A phenylalanine on a surface loop is the most distinctive residue of the site considered here, on the probable chemoreceptor glutamine deamidase CheD of Pseudomonas syringae pv. syringae. The starting design, a 63-residue minibinder, meets it with two helices, while its terminal loops lie along the target's strands.

The target sequence is: MNTPVGVAEIVLGPGEVVFQTRPTRLRTLLGSCVAITFWHPWRRIGGMCHFMLPGRIRRHQPLDGRYADEAMEILIRHALANGTLPEEYQVKLFGGGEMFPAHRHDPHMRNVADSNVHAALALAEQNRLKLMAQDLGSTGHRSIIFDLWDGNVWVRHQPMEAMEKDAKQKNQRTAGR

The starting design is: MPEPPDDDTDEGPELIPFLLFAYLASPNREKAGPELRRELRRLAEGREERRRNRPPLRRARRR

Predicted structure:
């Protein structure tokens, strides 16, 4: 499918939730945070969030997209406001990479990245969403491009191991023996 | 088959807030501090080196 000419591009920062009804490219960058994508295959509408934490003890109004449960609710409210049902959407999940895995010292302690992954999966199940793809966990950051006109989500994933390779090369050059 | 987007974005500087967030959320900040400094130093390296090492965009797989 050809990319539409003059397509809007929106970059989501942490805590933002965006929903569009026109051809749009949505972008976000994820470390330990998680993105949820909604795409309606017949209407070709949808949205994305970028949540940071699974939830908070006490909700305040208005809803806050920094929290997984609230970000999901915002997306569902947009779906309903557009005359569609959440189960009609294709849903995908991305992110939850651990940024400093080499310094973890307690394998039983769940870090924020793992907590966000579990929250996203639990929320998708609780809301009976059609989960079509996921790229979650591991280490490092992810770059996401979501094209509303065809529903494709493109992922670039940089694991932390690749960054450590560069440091080893520098140490080898300085050791010189 | 659809082709991946042509993307020239330099994501390096945008990583700084995410590294800081990961540091603040780390269960062992005493060990994470030196790693944060090292990663910030890597991001200060030239744009060409970051582009040379970055992985390709891939379409999200079906479950």
């Amino acid at each position: 499918m050809n990319t539409p000419v003059g397509v809007a591009e929106i970059v989501l920062g942490p805590g933002e939730v965006v929903f569009q009804t026109r051809p749009t490219r949505l972008r976000t960058l994820l470390g330990s945070c998680v993105a949820i994508t909604f795409w309606h295959p017949w209407r070709r509408i949808g949205g994305m969030c970028h949540f940071m934490l699974p939830g908070r003890i006490r909700r305040h109004q208005p809803l806050d997209g920094r929290y997984a449960d609230e970000a999901m609710e915002i997306l569902i409210r947009h779906a309903l406001a557009n005359g569609t049902l959440p189960e009609e959407y294709q849903v995908k999940l991305f992110g939850g990479g651990e940024m400093f895995p080499a310094h973890r010292h307690d394998p039983h302690m769940r870090n924020v990245a793992d907590s966000n992954v579990h929250a996203a999966l639990a929320l998708a199940e609780q809301n009976r969403l059609k989960l079509m793809a996921q790229d979650l966990g591991s280490t490092g950051h992810r770059s996401i491009i979501f094209d509303l006109w065809d529903g494709n989500v493109w992922v670039r994933h940089q694991p932390m191991e690749a960054m450590e390779k560069d440091a080893k090369q520098k140490n080898q050059r300085t050791a010189g023996r | 088959m659809p082709e991946p987007p042509d993307d020239d974005t330099d994501e390096g500087p945008e990583l700084i807030p995410f590294l800081l967030f990961a540091y603040l959320a780390s269960p062992n900040r005493e060990k994470a501090g030196p790693e944060l400094r090292r990663e910030l130093r890597r991001l200060a390296e030239g744009r060409e080196e970051r582009r040379r090492n970055r992985p390709p965009l891939r379409r999200a797989r079906r479950r």

All structures and outcomes described here are computed, and none has been confirmed by experiment.

With K31→E/E35→G, the binder likely ranks alongside the starting design in predicted binding. Both positions lie in helix 2. The new E31 gains a hydrogen bond to the backbone of target H103 but sits near the like charge of target D106, while glycine gives up most of the packing against target F100 and H103. Gains and losses may cancel, and the starting design is retained.

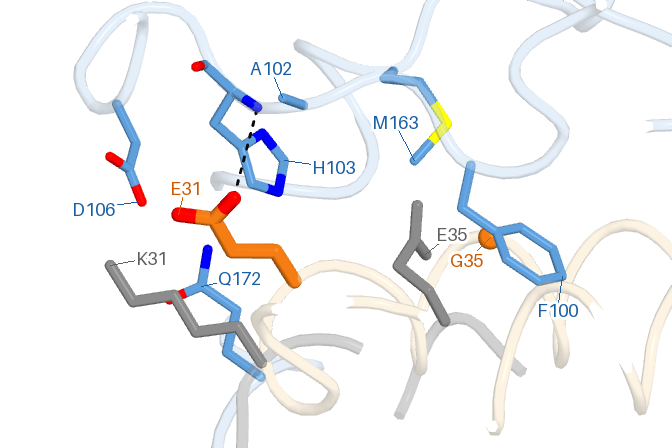
K31→E/E35→G near target F100, H103 and D106, with old side chains in gray, new ones in orange and target residues in blue. Throughout, dashed lines are the polar contacts of just the one model drawn; the discussion ignores those that don't recur across predictions.

The complex with the T9→Y/F18→W/R58→I/R59→A variant is predicted to be about as tight as the starting one. In helix 1, tryptophan keeps the phenylalanine's contacts with target P14, L29 and H50, adding target C33 and a hydrogen bond to the L29 backbone. In the binder's loops, Y9 trades a hydrogen bond to target R27 for packing, A59 loses target N152, and I58 preserves the backbone pairing with target V155. None of these replacements is kept.

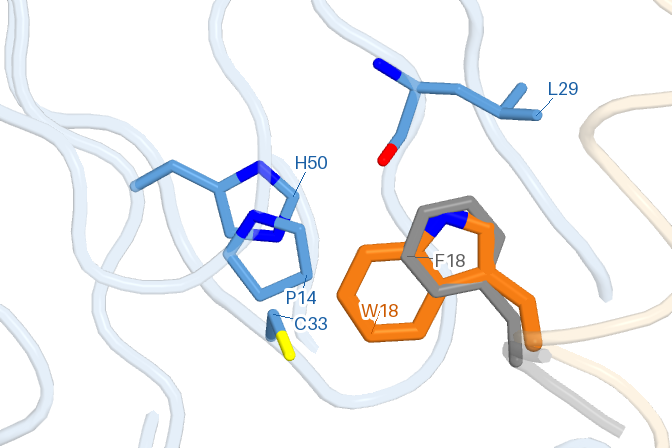
F18→W among target P14, L29, C33 and H50.

The E3→F/F18→Y/P27→H/R58→F variant is expected to show weaker binding than the starting design. Binder Y18 hydrogen-bonds to the backbone of target L29, F3 reaches target N2, and F58 maintains the backbone pairing. Between the helices, however, H27 loses the proline's contact with target M109, and elsewhere the salt bridge from binder D7 to target R27 disappears. The cost cannot be assigned to any single replacement.

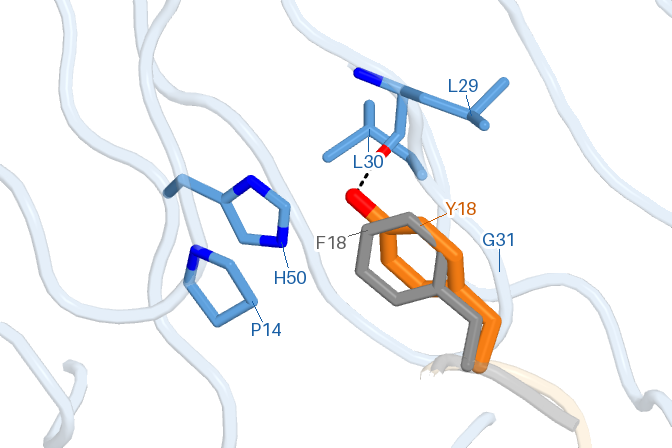
F18→Y beside target P14, L29, L30, G31 and H50.

T9→I/L15→Y/E39→F/L57→Q seems to hurt predicted binding severely. The variant cannot be placed reliably on the target, so only the former contacts are known: binder T9 bonds to target R27, L15 rests on target L29 and H141, and E39 on target M160. Binder L57 lies against target I145, W154, V155 and R156, a largely nonpolar patch that may suit glutamine poorly, although any of the replacements could contribute.

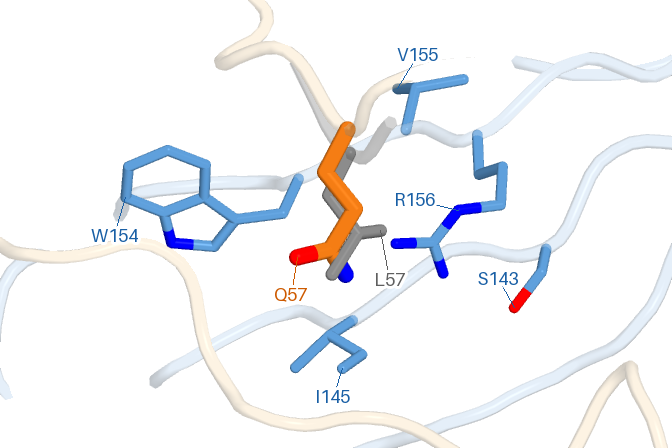
L57→Q with target I145, W154, V155 and R156.

If F18→Q is made, the binder is predicted to bind the target far better. Where phenylalanine packs against target P14, L29 and H50, glutamine lies along target L29, L30 and G31 and hydrogen-bonds to the backbone of L29 and G31. Binder E11 also gains a bond to target H141, and binder F21 reaches target C33.

Tryptophan and tyrosine also bond to target L29 without a net gain, though they come with other replacements. A plausible reading is that a slim, flexible amide, able both to donate and to accept hydrogen bonds, fits this stretch of backbone better than a ring does. This variant becomes the best design so far.

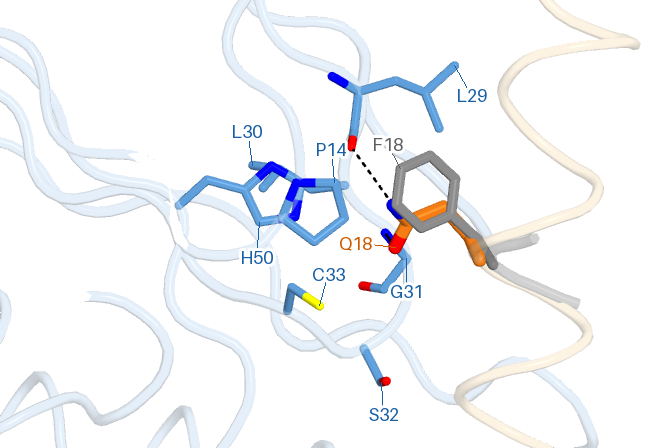
F18→Q beside target L29, L30, G31, C33 and H50.

With E39→F added, the binder likely ranks far below the best design so far in modelled binding. The glutamate in helix 2 rests on target M160, whereas the ring only grazes target M163. Binder Q18 also loses its packing on target G31, and binder F21 on target C33, which suggests that helix 1 is unsettled with little gained in return.

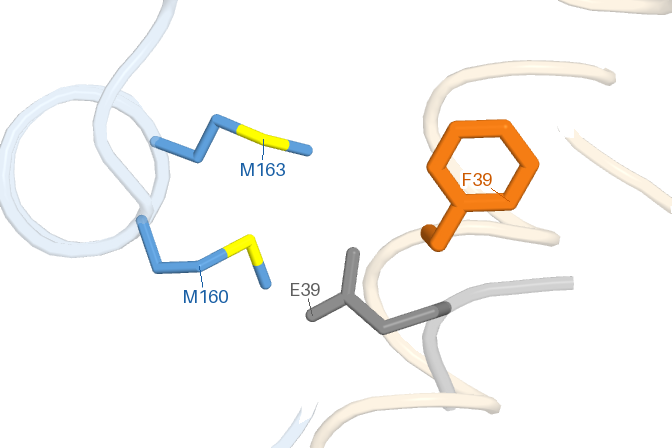
E39→F near target M160 and M163.

The complex with the P2→F/A25→W/K31→L/L36→F variant is predicted to be much less tight than that of the best design so far. Binder F2 packs against target N2 and W154, and both L31 and F36 touch target F100. In helix 1, though, W25 loses the alanine's contact with target V112 and merely brushes target L53, while binder T9 and E11 lose bonds to target R27 and H141. Tryptophan may be too bulky here, but its effect is not isolated.

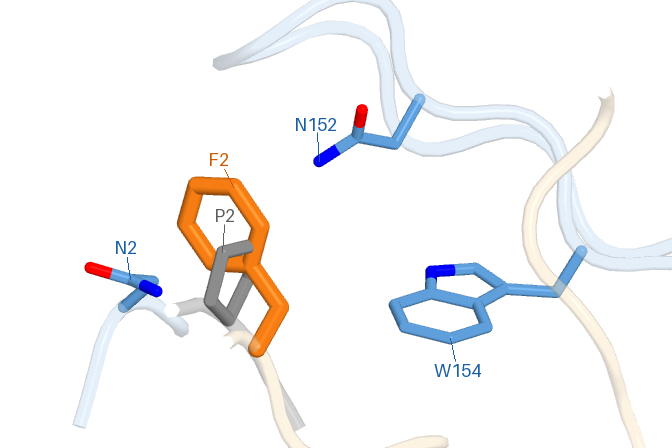
P2→F with target N2, N152 and W154.

The E39→F/R62→D variant is expected to show far weaker binding than the best design so far. In the binder's tail, D62 keeps the contact with target M132 and adds a salt bridge to target K92. Binder F39 lies on target M163 instead of M160, and Q18 again loses packing on target G31. Since E39→F alone is similarly costly, it probably accounts for much of the decline.

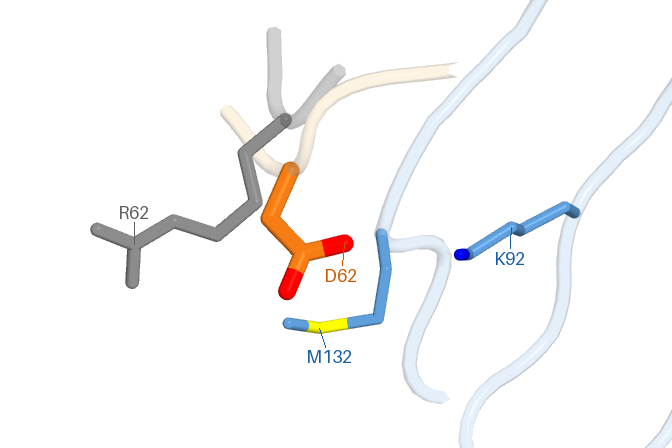
R62→D beside target K92 and M132.

R42→W/R59→V seems to hurt predicted binding. In helix 2, W42 extends the arginine's contact with target M163 to A167, and in the tail V59 still touches target N152 and W154. These local contacts do not explain the result, though the loss of binder E11's links to target H141 and R156 may matter.

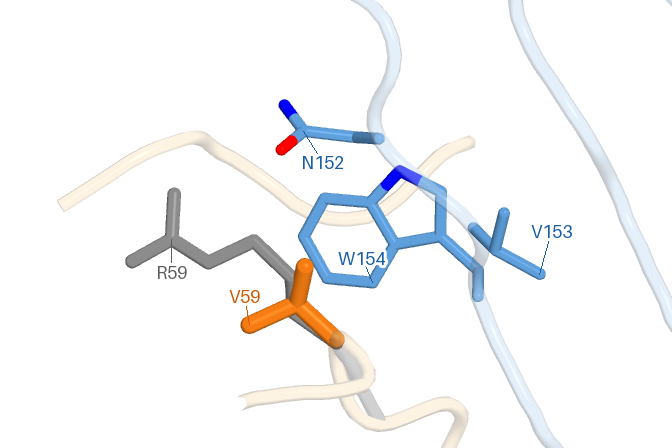
R59→V next to target N152, V153 and W154.

If R42→Y/R62→D is made, the binder is predicted to bind the target less well. Binder Y42 leaves target M163 for E161, and binder E35 loses its hold on target H103. The aspartate again pairs with target K92, so in neither variant containing it is this salt bridge enough for a net gain.

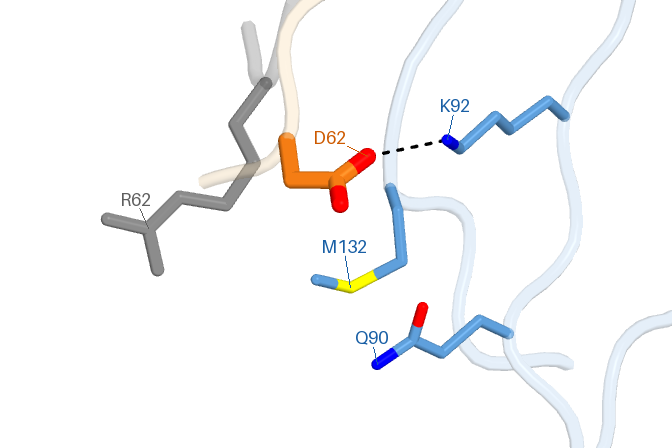
R62→D with target Q90, K92 and M132.

With Y23→M, the binder likely ranks below the best design so far in computed binding. Either side chain packs from helix 1 against target F100, but with methionine, binder E35 loses its hydrogen bond and packing with target H103. An aromatic partner may hold this target loop more favorably. F18→Q remains the only replacement carried forward.

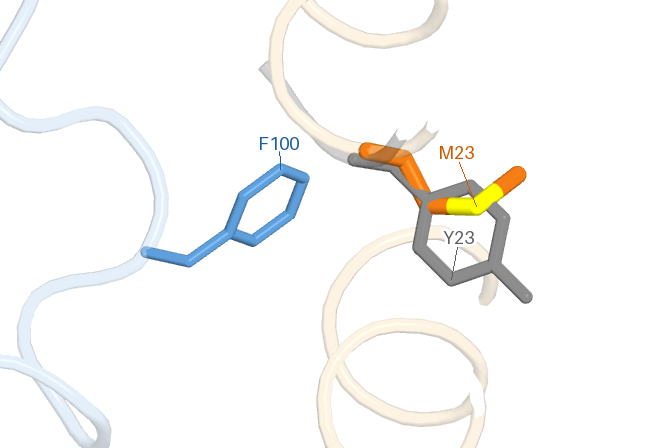
Y23→M beside target F100.

The complex with the G46→H variant is predicted to be slightly tighter than that of the best design so far. Neither residue at this loop position touches the target consistently, and binder R63 loses a hydrogen bond to target Q134, so the contacts leave the small gain unexplained. The histidine is kept.

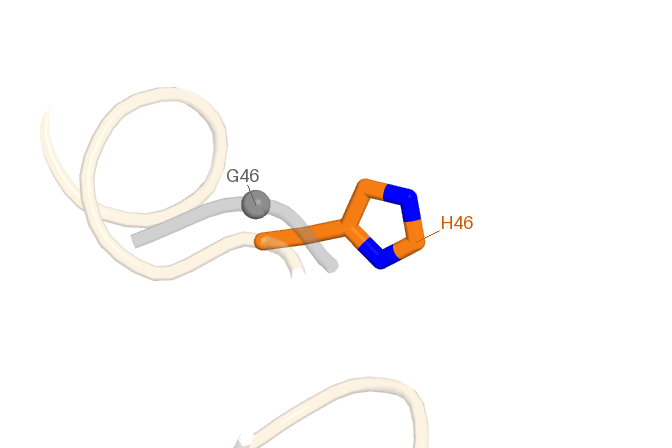
G46→H, with no target residue close enough to be drawn.

The L24→R/A25→M/E39→F/R42→Y variant is expected to show stronger binding than the best design so far. In helix 1, position 24 still makes no lasting contact, and M25 preserves the contact with target V112. The larger change is in helix 2. Where E39 only skims target M160 and M163 in the preceding design, F39 nestles among target F100, M160, M163, E164 and A167. Binder Y42 keeps target M163, adds target D166, A167 and K170, and hydrogen-bonds to D166.

Both aromatic replacements appear earlier in poorer variants. Lying about a helical turn apart, they may seat the target's C-terminal helix together as neither does separately, although binder R24, M25 or the inherited H46 could also make the difference. All four replacements are carried forward.

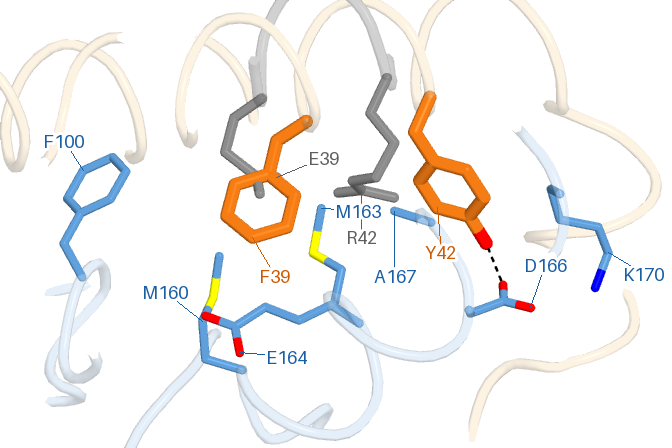
E39→F/R42→Y among target F100, M160, M163, D166, A167 and K170.

A32→N/R54→D seems to hurt modelled binding. In helix 2, N32 stays on target F100 and adds a hydrogen bond to target H103, while D54 in the tail removes a like-charge pairing with target R156 but forms no salt bridge. Both look reasonable locally, yet binder D7 and T9 lose their polar bonds to target R27, and binder E11 exchanges its bond to target H141 for a bridge to R27. This rearrangement may outweigh the gains, and the pair is dropped.

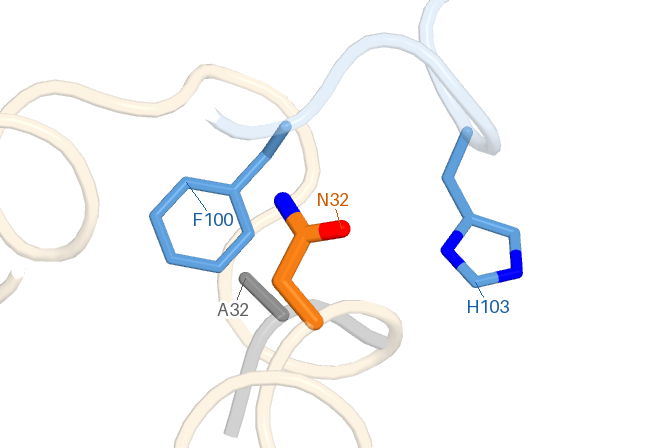
A32→N near target F100 and H103.

If L43→I/R59→P is made, the binder is predicted to bind the target slightly better. In helix 2, I43 touches target M163 as leucine does, and P59 keeps target W154 while losing target N152. The neighboring binder R58 gains a salt bridge to target D135 and packing on target V155, although binder Y42 loses its bond to target D166. Proline may stiffen the tail usefully, but the two effects cannot be separated. Both replacements are kept.

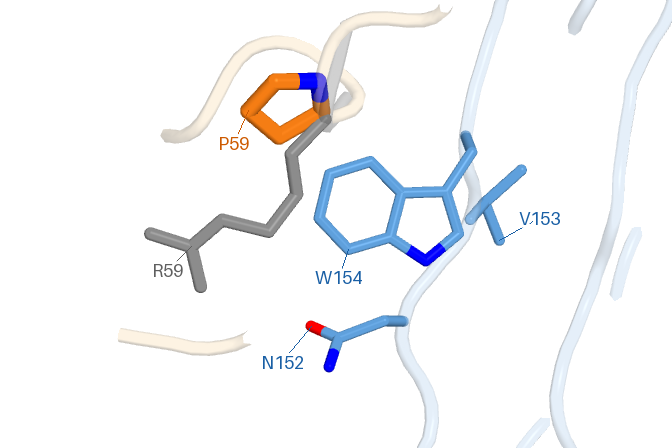
R59→P beside target N152, V153 and W154.

This variant is the best design overall. It carries F18→Q/L24→R/A25→M/E39→F/R42→Y/L43→I/G46→H/R59→P, has a confidently modelled interface, and is predicted to bind far better than the starting design.

Its sequence is: MPEPPDDDTDEGPELIPQLLFAYRMSPNREKAGPELRRFLRYIAEHREERRRNRPPLRPARRR

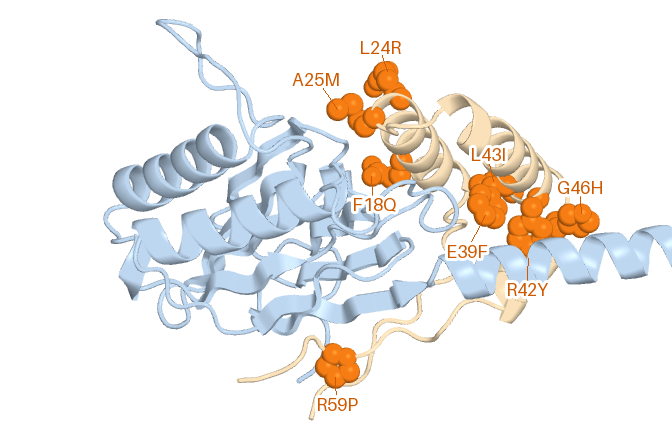
The whole final complex, with the target in pale blue, the binder in pale orange and side chains that differ from the start as orange spheres.

The predictions most clearly favor glutamine at binder position 18, whose amide in the final design bonds to target H50 and the backbone of target G31. Around target F100 they favor a nonpolar cradle of binder A22, Y23, A32 and L36, with tyrosine preferred to methionine at 23. Aromatic residues at binder positions 39 and 42 suit the target's C-terminal helix, but are favored only together, in a design that also holds R24, M25 and H46.

On the target's strands, the better designs keep binder D7, T9 and E11 as acidic or polar partners for target R27, H141, S143 and R156. They also keep a hydrophobic L57 by target W154, and backbone pairing from the binder's tail to target V155, V153 and M132. The predictions argue against E39→F alone and, less certainly because other replacements accompany them, against tryptophan at binder position 25, glutamine at 57 and aspartate at 54 or 62. They give little support to a new contact that comes at the expense of the polar contacts around binder E11 and Q18.